# Substitutions in a minibinder against a DUF1844 protein

The target was a bacterial DUF1844 domain-containing protein.

Target sequence: MTFTGFILSLATTAAVHFGDIADPNTGEKIEPNLPAAAQMIELIALLQEKTKGNLIEPEERLVDDLLYELRLRYVQAQQGGSRIIHP

Starting binder sequence: SNPMAEYAEREFDEIEELMERKGLSVRWLRSVRRPVVQFAEEKGEEAREVLEETFSNLRRGVEAA

All structures and binding effects were computed, not measured, and may be mistaken.

## Binder helices 2 and 3

Variant 1 had glutamate in place of Arg27, a helix 2 residue that formed a salt bridge with target Glu69. The substitution was predicted to be beneficial, and the variant became the parent sequence. Glu27 lay against target Arg73, while binder Trp28 gained contacts with target Phe18 and Asp20 and a hydrogen bond to the backbone of target Ala11. An acidic side chain may have suited the nearby arginine and let the tryptophan settle more closely.

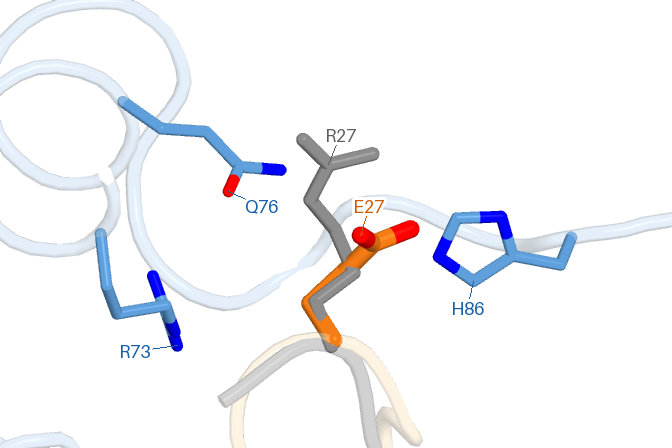
Glutamate (orange) in place of Arg27 (gray), with target Arg73, Gln76 and His86 (blue) and the old binder overlaid on the new pose. Each close-up shows one of several predicted models, with close polar atoms joined by dashes; a bond that most other predictions lack is treated as absent in the text.

Variant 2 combined tyrosine in place of Phe39, tryptophan in place of Val62 and isoleucine in place of Ala65. Phe39 had rested on target Thr4, Pro58 and Leu62; Ala65 had contacted target Ile21, which Val62 only grazed. The variant scored far below the parent sequence. It could not be placed reliably on the target, so no contacts were available to explain the loss.

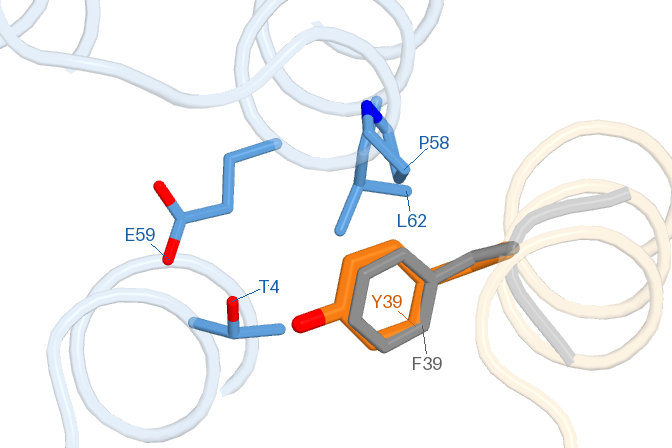
Tyrosine in place of Phe39, overlaid on the earlier pose, with target Thr4, Pro58, Glu59 and Leu62.

Variant 3 carried only tryptophan in place of Val62, the helix 3 residue near target Ile21. The predicted effect was strongly negative. The binder adopted a different pose, with Trp62 against target Met1, suggesting that the original arrangement could not accommodate the large ring. This substitution alone might therefore have accounted for variant 2.

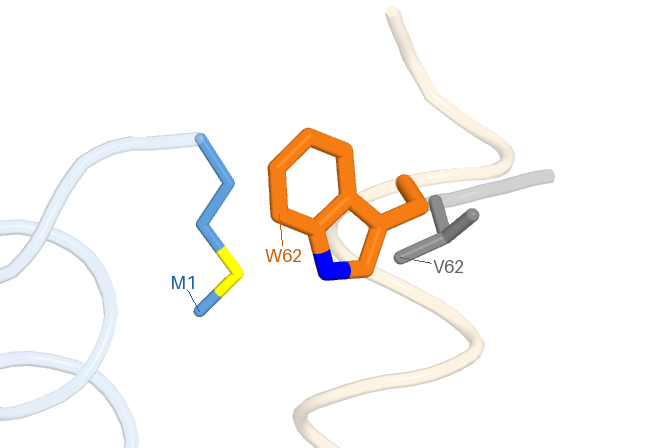
Tryptophan in place of Val62, with target Met1 and the old binder overlaid on the new pose.

Variant 4 introduced asparagine in place of Ser25, arginine in place of Gln38 and phenylalanine in place of Thr54. Ser25 had brushed target Asp20 and Arg73, Gln38 had contacted target Arg61, and Thr54 had met target Leu8. The modelled interface improved, and all three substitutions were carried forward. Arg38 formed a salt bridge with target Asp65, despite lying near the like charge of Arg61. Phe54 rested on Leu8, Asn25 stayed peripheral, and binder Leu58 shifted from target Thr12 to Ile21. Either the new charge pair or fuller hydrophobic cover of Leu8 could have helped.

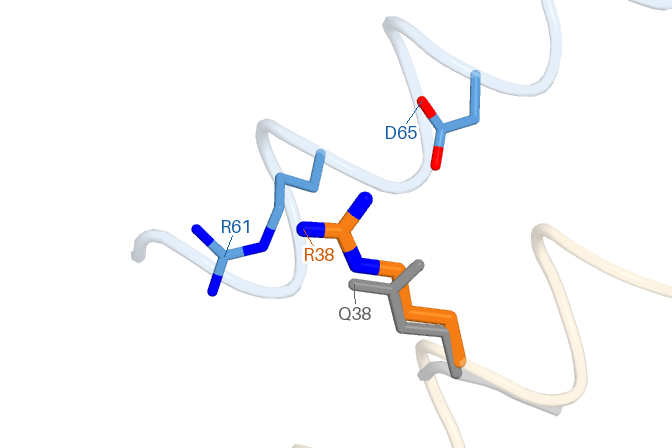
Arginine in place of Gln38, with target Arg61 and Asp65.

Variant 5 had valine in place of Gly61, whose backbone was hydrogen-bonded to that of target Ala22. The modelled interaction got much weaker. Val61 touched target Ile21 and Pro24, but the hydrogen bond disappeared, as did the contact between binder Leu58 and target Ile21. The branched side chain probably held helix 3 away from a target loop that glycine could approach closely.

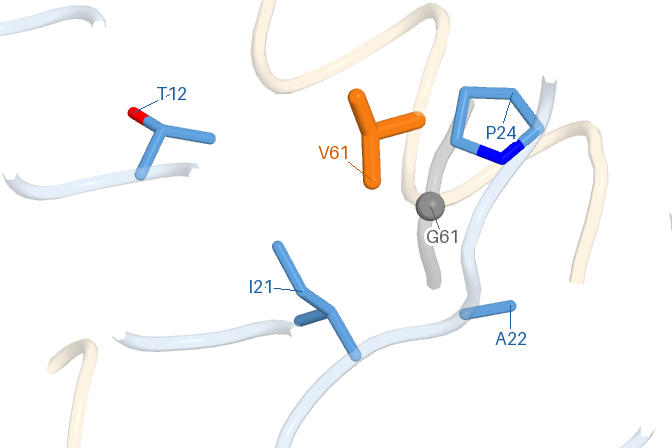
Valine in place of Gly61, with target Thr12, Ile21, Ala22 and Pro24.

## The helix 2 face and its surroundings

Variant 6 contained leucine in place of Trp28, isoleucine in place of Val36 and glutamine in place of Lys43. Trp28 had covered target Ala11, Thr12, Ala15, Phe18 and Asp20. Val36 had scarcely reached target Leu8 and Leu62, and Lys43 had lain on target Ile56 and Pro58. This variant scored above the parent sequence and replaced it. Leu28 lacked the tryptophan's hydrogen bond but kept target Ala15 and Phe18 and added Glu69, Leu70 and Arg73. Ile36 reached target Leu8, Gln43 retained target Pro58, and binder Val50 gained target Thr2 and Gly5. Aliphatic side chains may have fitted the target's helices more snugly, although the substitutions were not tested separately.

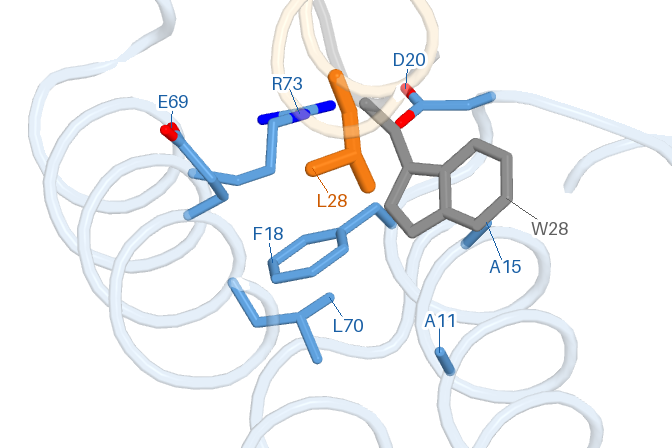
Leucine in place of Trp28, with target Ala11, Ala15, Phe18, Asp20, Glu69, Leu70 and Arg73.

Variant 7 put glutamate in place of Ile36, leucine in place of Phe39 and serine in place of Glu42. Ile36 had contacted target Leu8, Phe39 had spanned target Thr4, Pro58, Glu59 and Leu62, and Glu42 had formed a salt bridge with target Arg61. The combination was predicted to be highly deleterious, and no dependable pose emerged. A charge beside Leu8, loss of the ring and loss of the salt bridge were all plausible causes.

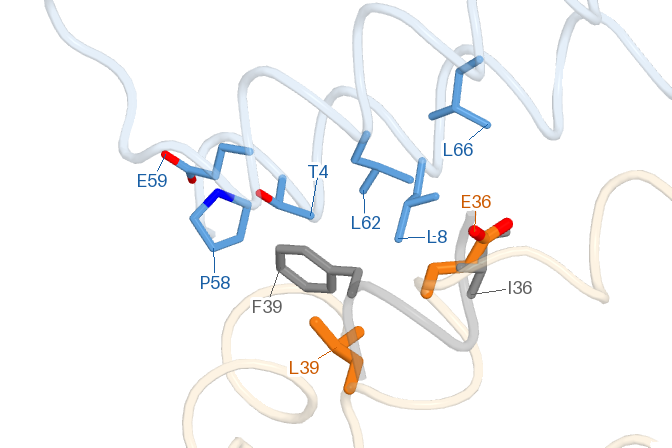
Leucine in place of Phe39 and glutamate in place of Ile36, overlaid on the earlier pose, with target Thr4, Leu8, Pro58 and Leu62.

Variant 8 had lysine in place of Met19, valine in place of Ser31 and methionine in place of Gln43. Met19, in helix 1, had grazed target Asp20 and Ile21; Ser31 had hydrogen-bonded to target Glu69; and Gln43 had touched target Pro58. The modelled interface deteriorated sharply. Lys19 bonded to the Asp20 backbone and Met43 added target Ile56, but Val31 could not hydrogen-bond to Glu69, and binder Leu28 lost target Phe18, Glu69 and Leu70. Disruption around binder positions 28 and 31 may have outweighed the gains.

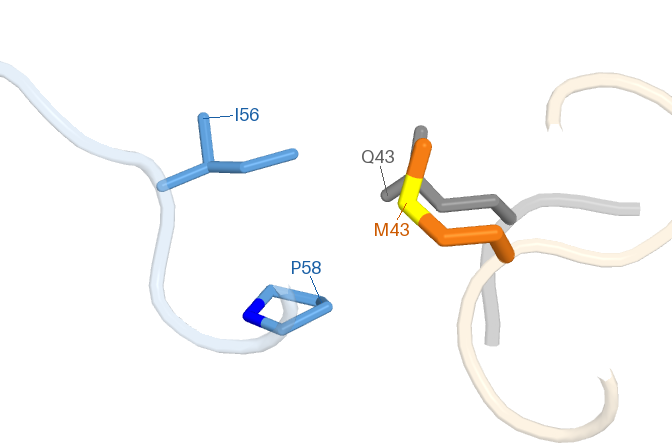
Methionine in place of Gln43, with target Ile56 and Pro58.

Variant 9 combined phenylalanine in place of Leu28, glutamate in place of Arg60 and phenylalanine in place of Val62. Leu28 had occupied the patch around target Phe18 and Leu70, Arg60 had hydrogen-bonded to the backbone of target Pro24, and Val62 had brushed target Ile21. The predicted effect was large and negative. Phe28 moved toward target Ala11 and Asp20, Glu60 hardly reached Pro24, and Phe62 made no persistent contact. The hydrogen bonds from binder positions 60 and 61 both vanished. As in variant 3, a ring at position 62 may have been disruptive, though here it was not isolated.

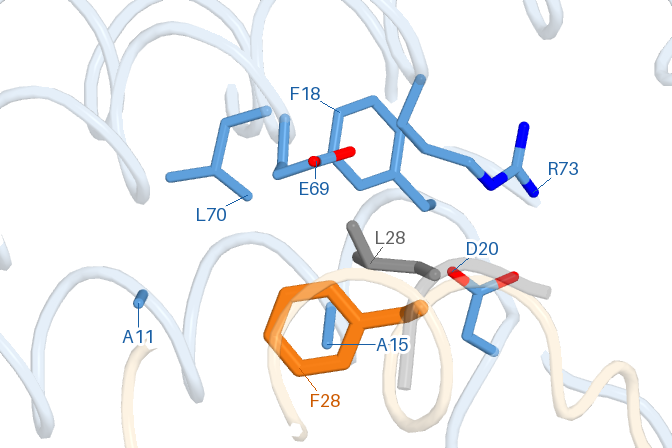
Phenylalanine in place of Leu28, with target Ala11, Ala15, Phe18, Asp20 and Leu70.

Variant 10 introduced aspartate in place of Asn25, glutamate in place of Pro35 and arginine in place of Glu42. Asn25 had skimmed target Asp20 and Arg73, Pro35 had rested on target Asp65, and Glu42 had paired with target Arg61. The variant scored far below the parent sequence. The binder moved to another pose, with salt bridges from Glu35 to target Lys50 and from Arg42 to the target's own Glu42. Like charges facing Asp65 and Arg61 probably disfavored the original placement.

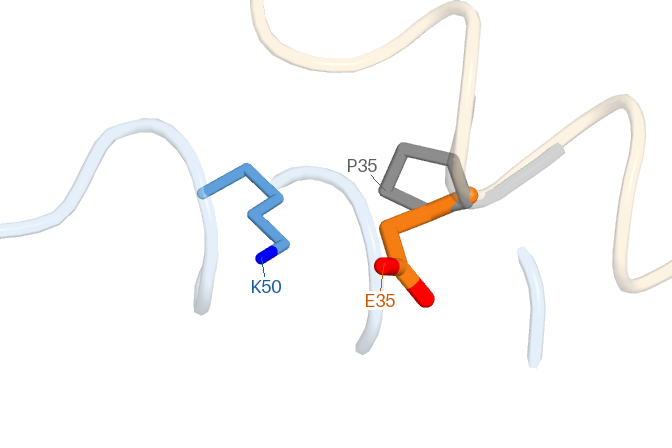
Glutamate in place of Pro35, with target Lys50 and the old binder overlaid on the new pose.

Variant 11 had methionine in place of Arg38, which in this parent sequence contacted target Arg61 but no longer paired with target Asp65. The substitution was predicted to be neutral and was not kept. Met38 made only slight contact with Arg61, so relief of repulsion may have offset lost packing.

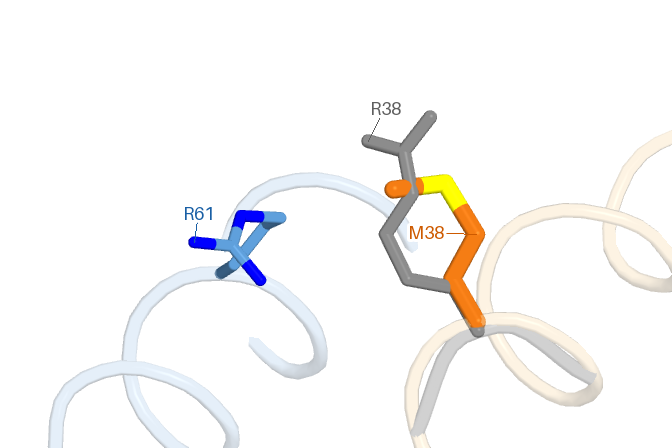
Methionine in place of Arg38, with target Arg61.

## The target patch around Phe18 and Leu70

Variant 12 carried aspartate in place of Leu28, tyrosine in place of Val32 and leucine in place of Ala64. Leu28 had covered this patch, Val32 had contacted target Leu66 and Glu69, and Ala64 had met target Gly27. The modelled interaction got weaker. Asp28 formed a salt bridge with target Arg73 but sat close to the negative charge of target Asp20. Tyr32 reached target Ala15 and Leu70, and Leu64 added target Pro24. These gains apparently did not make up for the repulsion and the lost leucine packing.

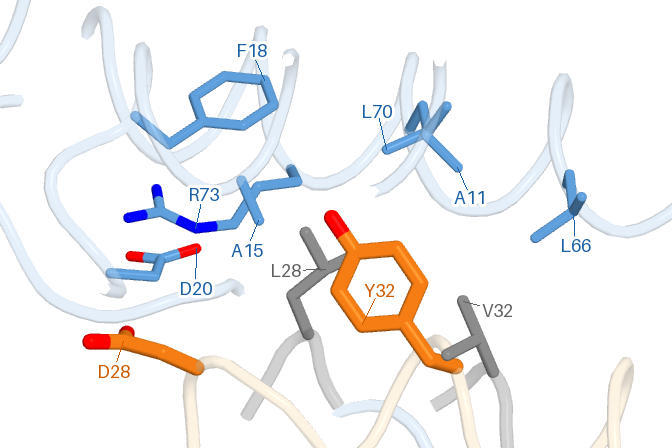
Aspartate in place of Leu28 and tyrosine in place of Val32, with target Ala15, Phe18, Asp20, Leu66, Leu70 and Arg73.

Variant 13 put aspartate in place of Leu24, isoleucine in place of Leu28 and arginine in place of Phe39. Leu24 had grazed target Asp20 and Ile30, Leu28 had covered the same patch, and Phe39 had lain among target Thr4, Pro58, Glu59 and Leu62. The set was predicted to be strongly deleterious and gave no reliable pose. A charge on the largely nonpolar site of Phe39 was one possible cause, but the other substitutions could not be excluded.

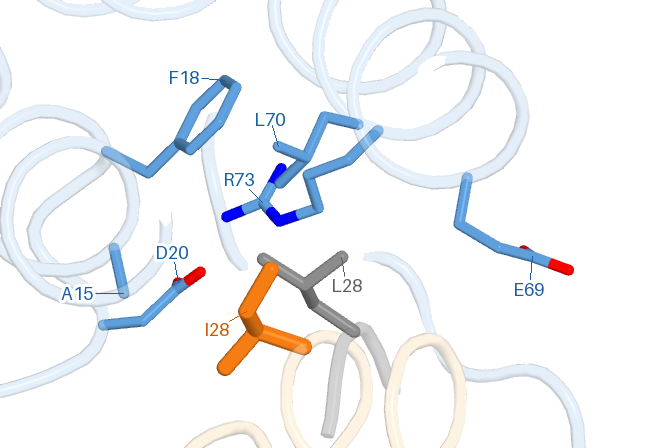
Isoleucine in place of Leu28, with target Ala15, Phe18, Asp20, Glu69, Leu70 and Arg73.

Variant 14 had methionine in place of Leu28, phenylalanine in place of Val32 and leucine in place of Gln43. The first two had covered the patch and neighboring target Leu66, while Gln43 had touched target Pro58. The variant scored about level with the parent sequence, which was retained. Met28 kept most of the leucine's contacts, Phe32 added target Leu70 and Leu43 added target Ile56, but binder Ile36 lost target Leu8. These positions seemed to accept other hydrophobic residues without net benefit.

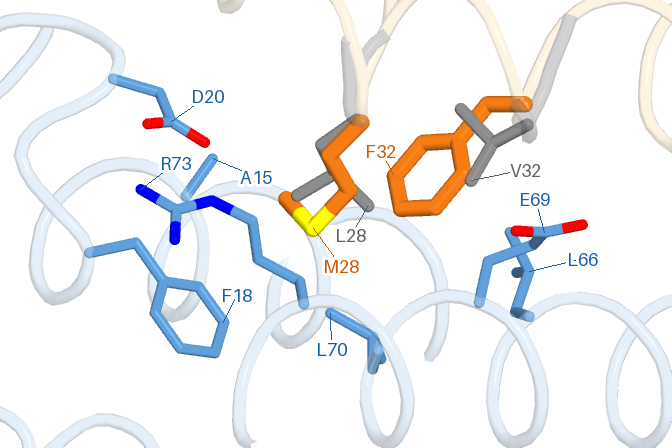
Methionine in place of Leu28 and phenylalanine in place of Val32, with target Ala15, Phe18, Leu66, Glu69, Leu70 and Arg73.

## Binder helix 3 and the C-terminus

Variant 15 contained glutamine in place of Leu51, which had only brushed target Leu8. The predicted effect was negligible, and the substitution was dropped. Gln51 made no lasting target contact, consistent with a marginal position.

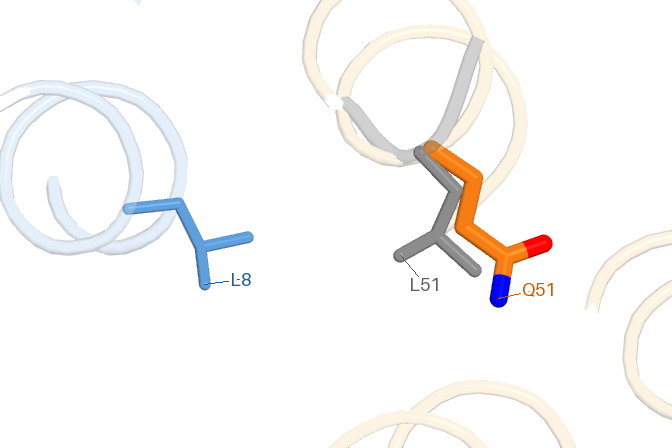
Glutamine in place of Leu51, with target Leu8.

Variant 16 combined isoleucine in place of Val32, methionine in place of Arg60 and phenylalanine in place of Ala65. Val32 had contacted target Leu66 and Glu69, Arg60 had hydrogen-bonded to target Pro24, and Ala65 had rested on target Ile30. The combination was predicted to be neutral and was not adopted. Ile32 kept the same partners, and Met60 touched Pro24 without the hydrogen bond. Phe65 lay on target Asp20, Ile21, Ala22 and Lys29, with a backbone hydrogen bond to Lys29. Binder Leu28 lost target Phe18 and Glu69, so gains and losses may have cancelled.

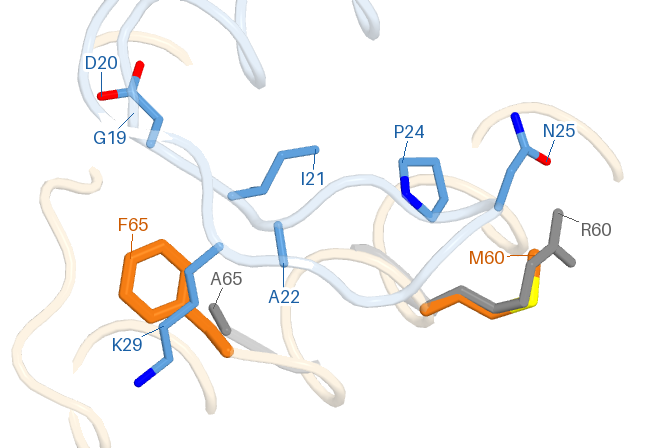
Phenylalanine in place of Ala65 and methionine in place of Arg60, with target Asp20, Ile21, Ala22, Pro24 and Lys29.

## The interface as a whole

Variant 6, which included the substitutions of variants 1 and 4, was the best design. It scored far above the starting binder, and its interface was predicted with confidence.

Final binder sequence: SNPMAEYAEREFDEIEELMERKGLNVELLRSVRRPIVRFAEEQGEEAREVLEEFFSNLRRGVEAA

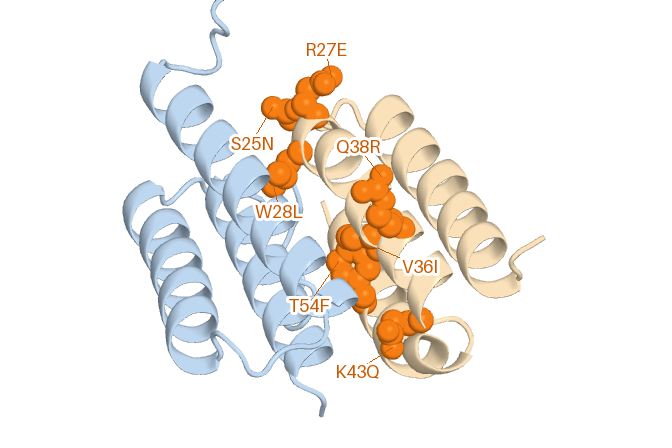
The final complex, with the target pale blue, the binder pale orange and side chains that differ from the start as orange spheres.

The predictions favored a largely hydrophobic binder face: leucine or methionine at position 28 against target Ala15, Phe18 and Leu70, a nonpolar residue at 32 against target Leu66, Ile36 and Phe54 over target Leu8, and Phe39 by target Pro58 and Leu62. They also favored Gly61, whose backbone bonded to target Ala22. The best design retained polar links from Ser31 to target Glu69 and from Glu42 to target Arg61, and glutamate was preferred to arginine at binder position 27. Binder positions 38 and 51 each tolerated a substitution.

The clearest predicted liabilities were valine at binder position 61 and tryptophan at 62, both tested alone. With less certainty, because the evidence came from combined substitutions, the predictions argued against acidic residues at binder positions 28, 35 and 36, and against replacing Ser31, Phe39 or Glu42.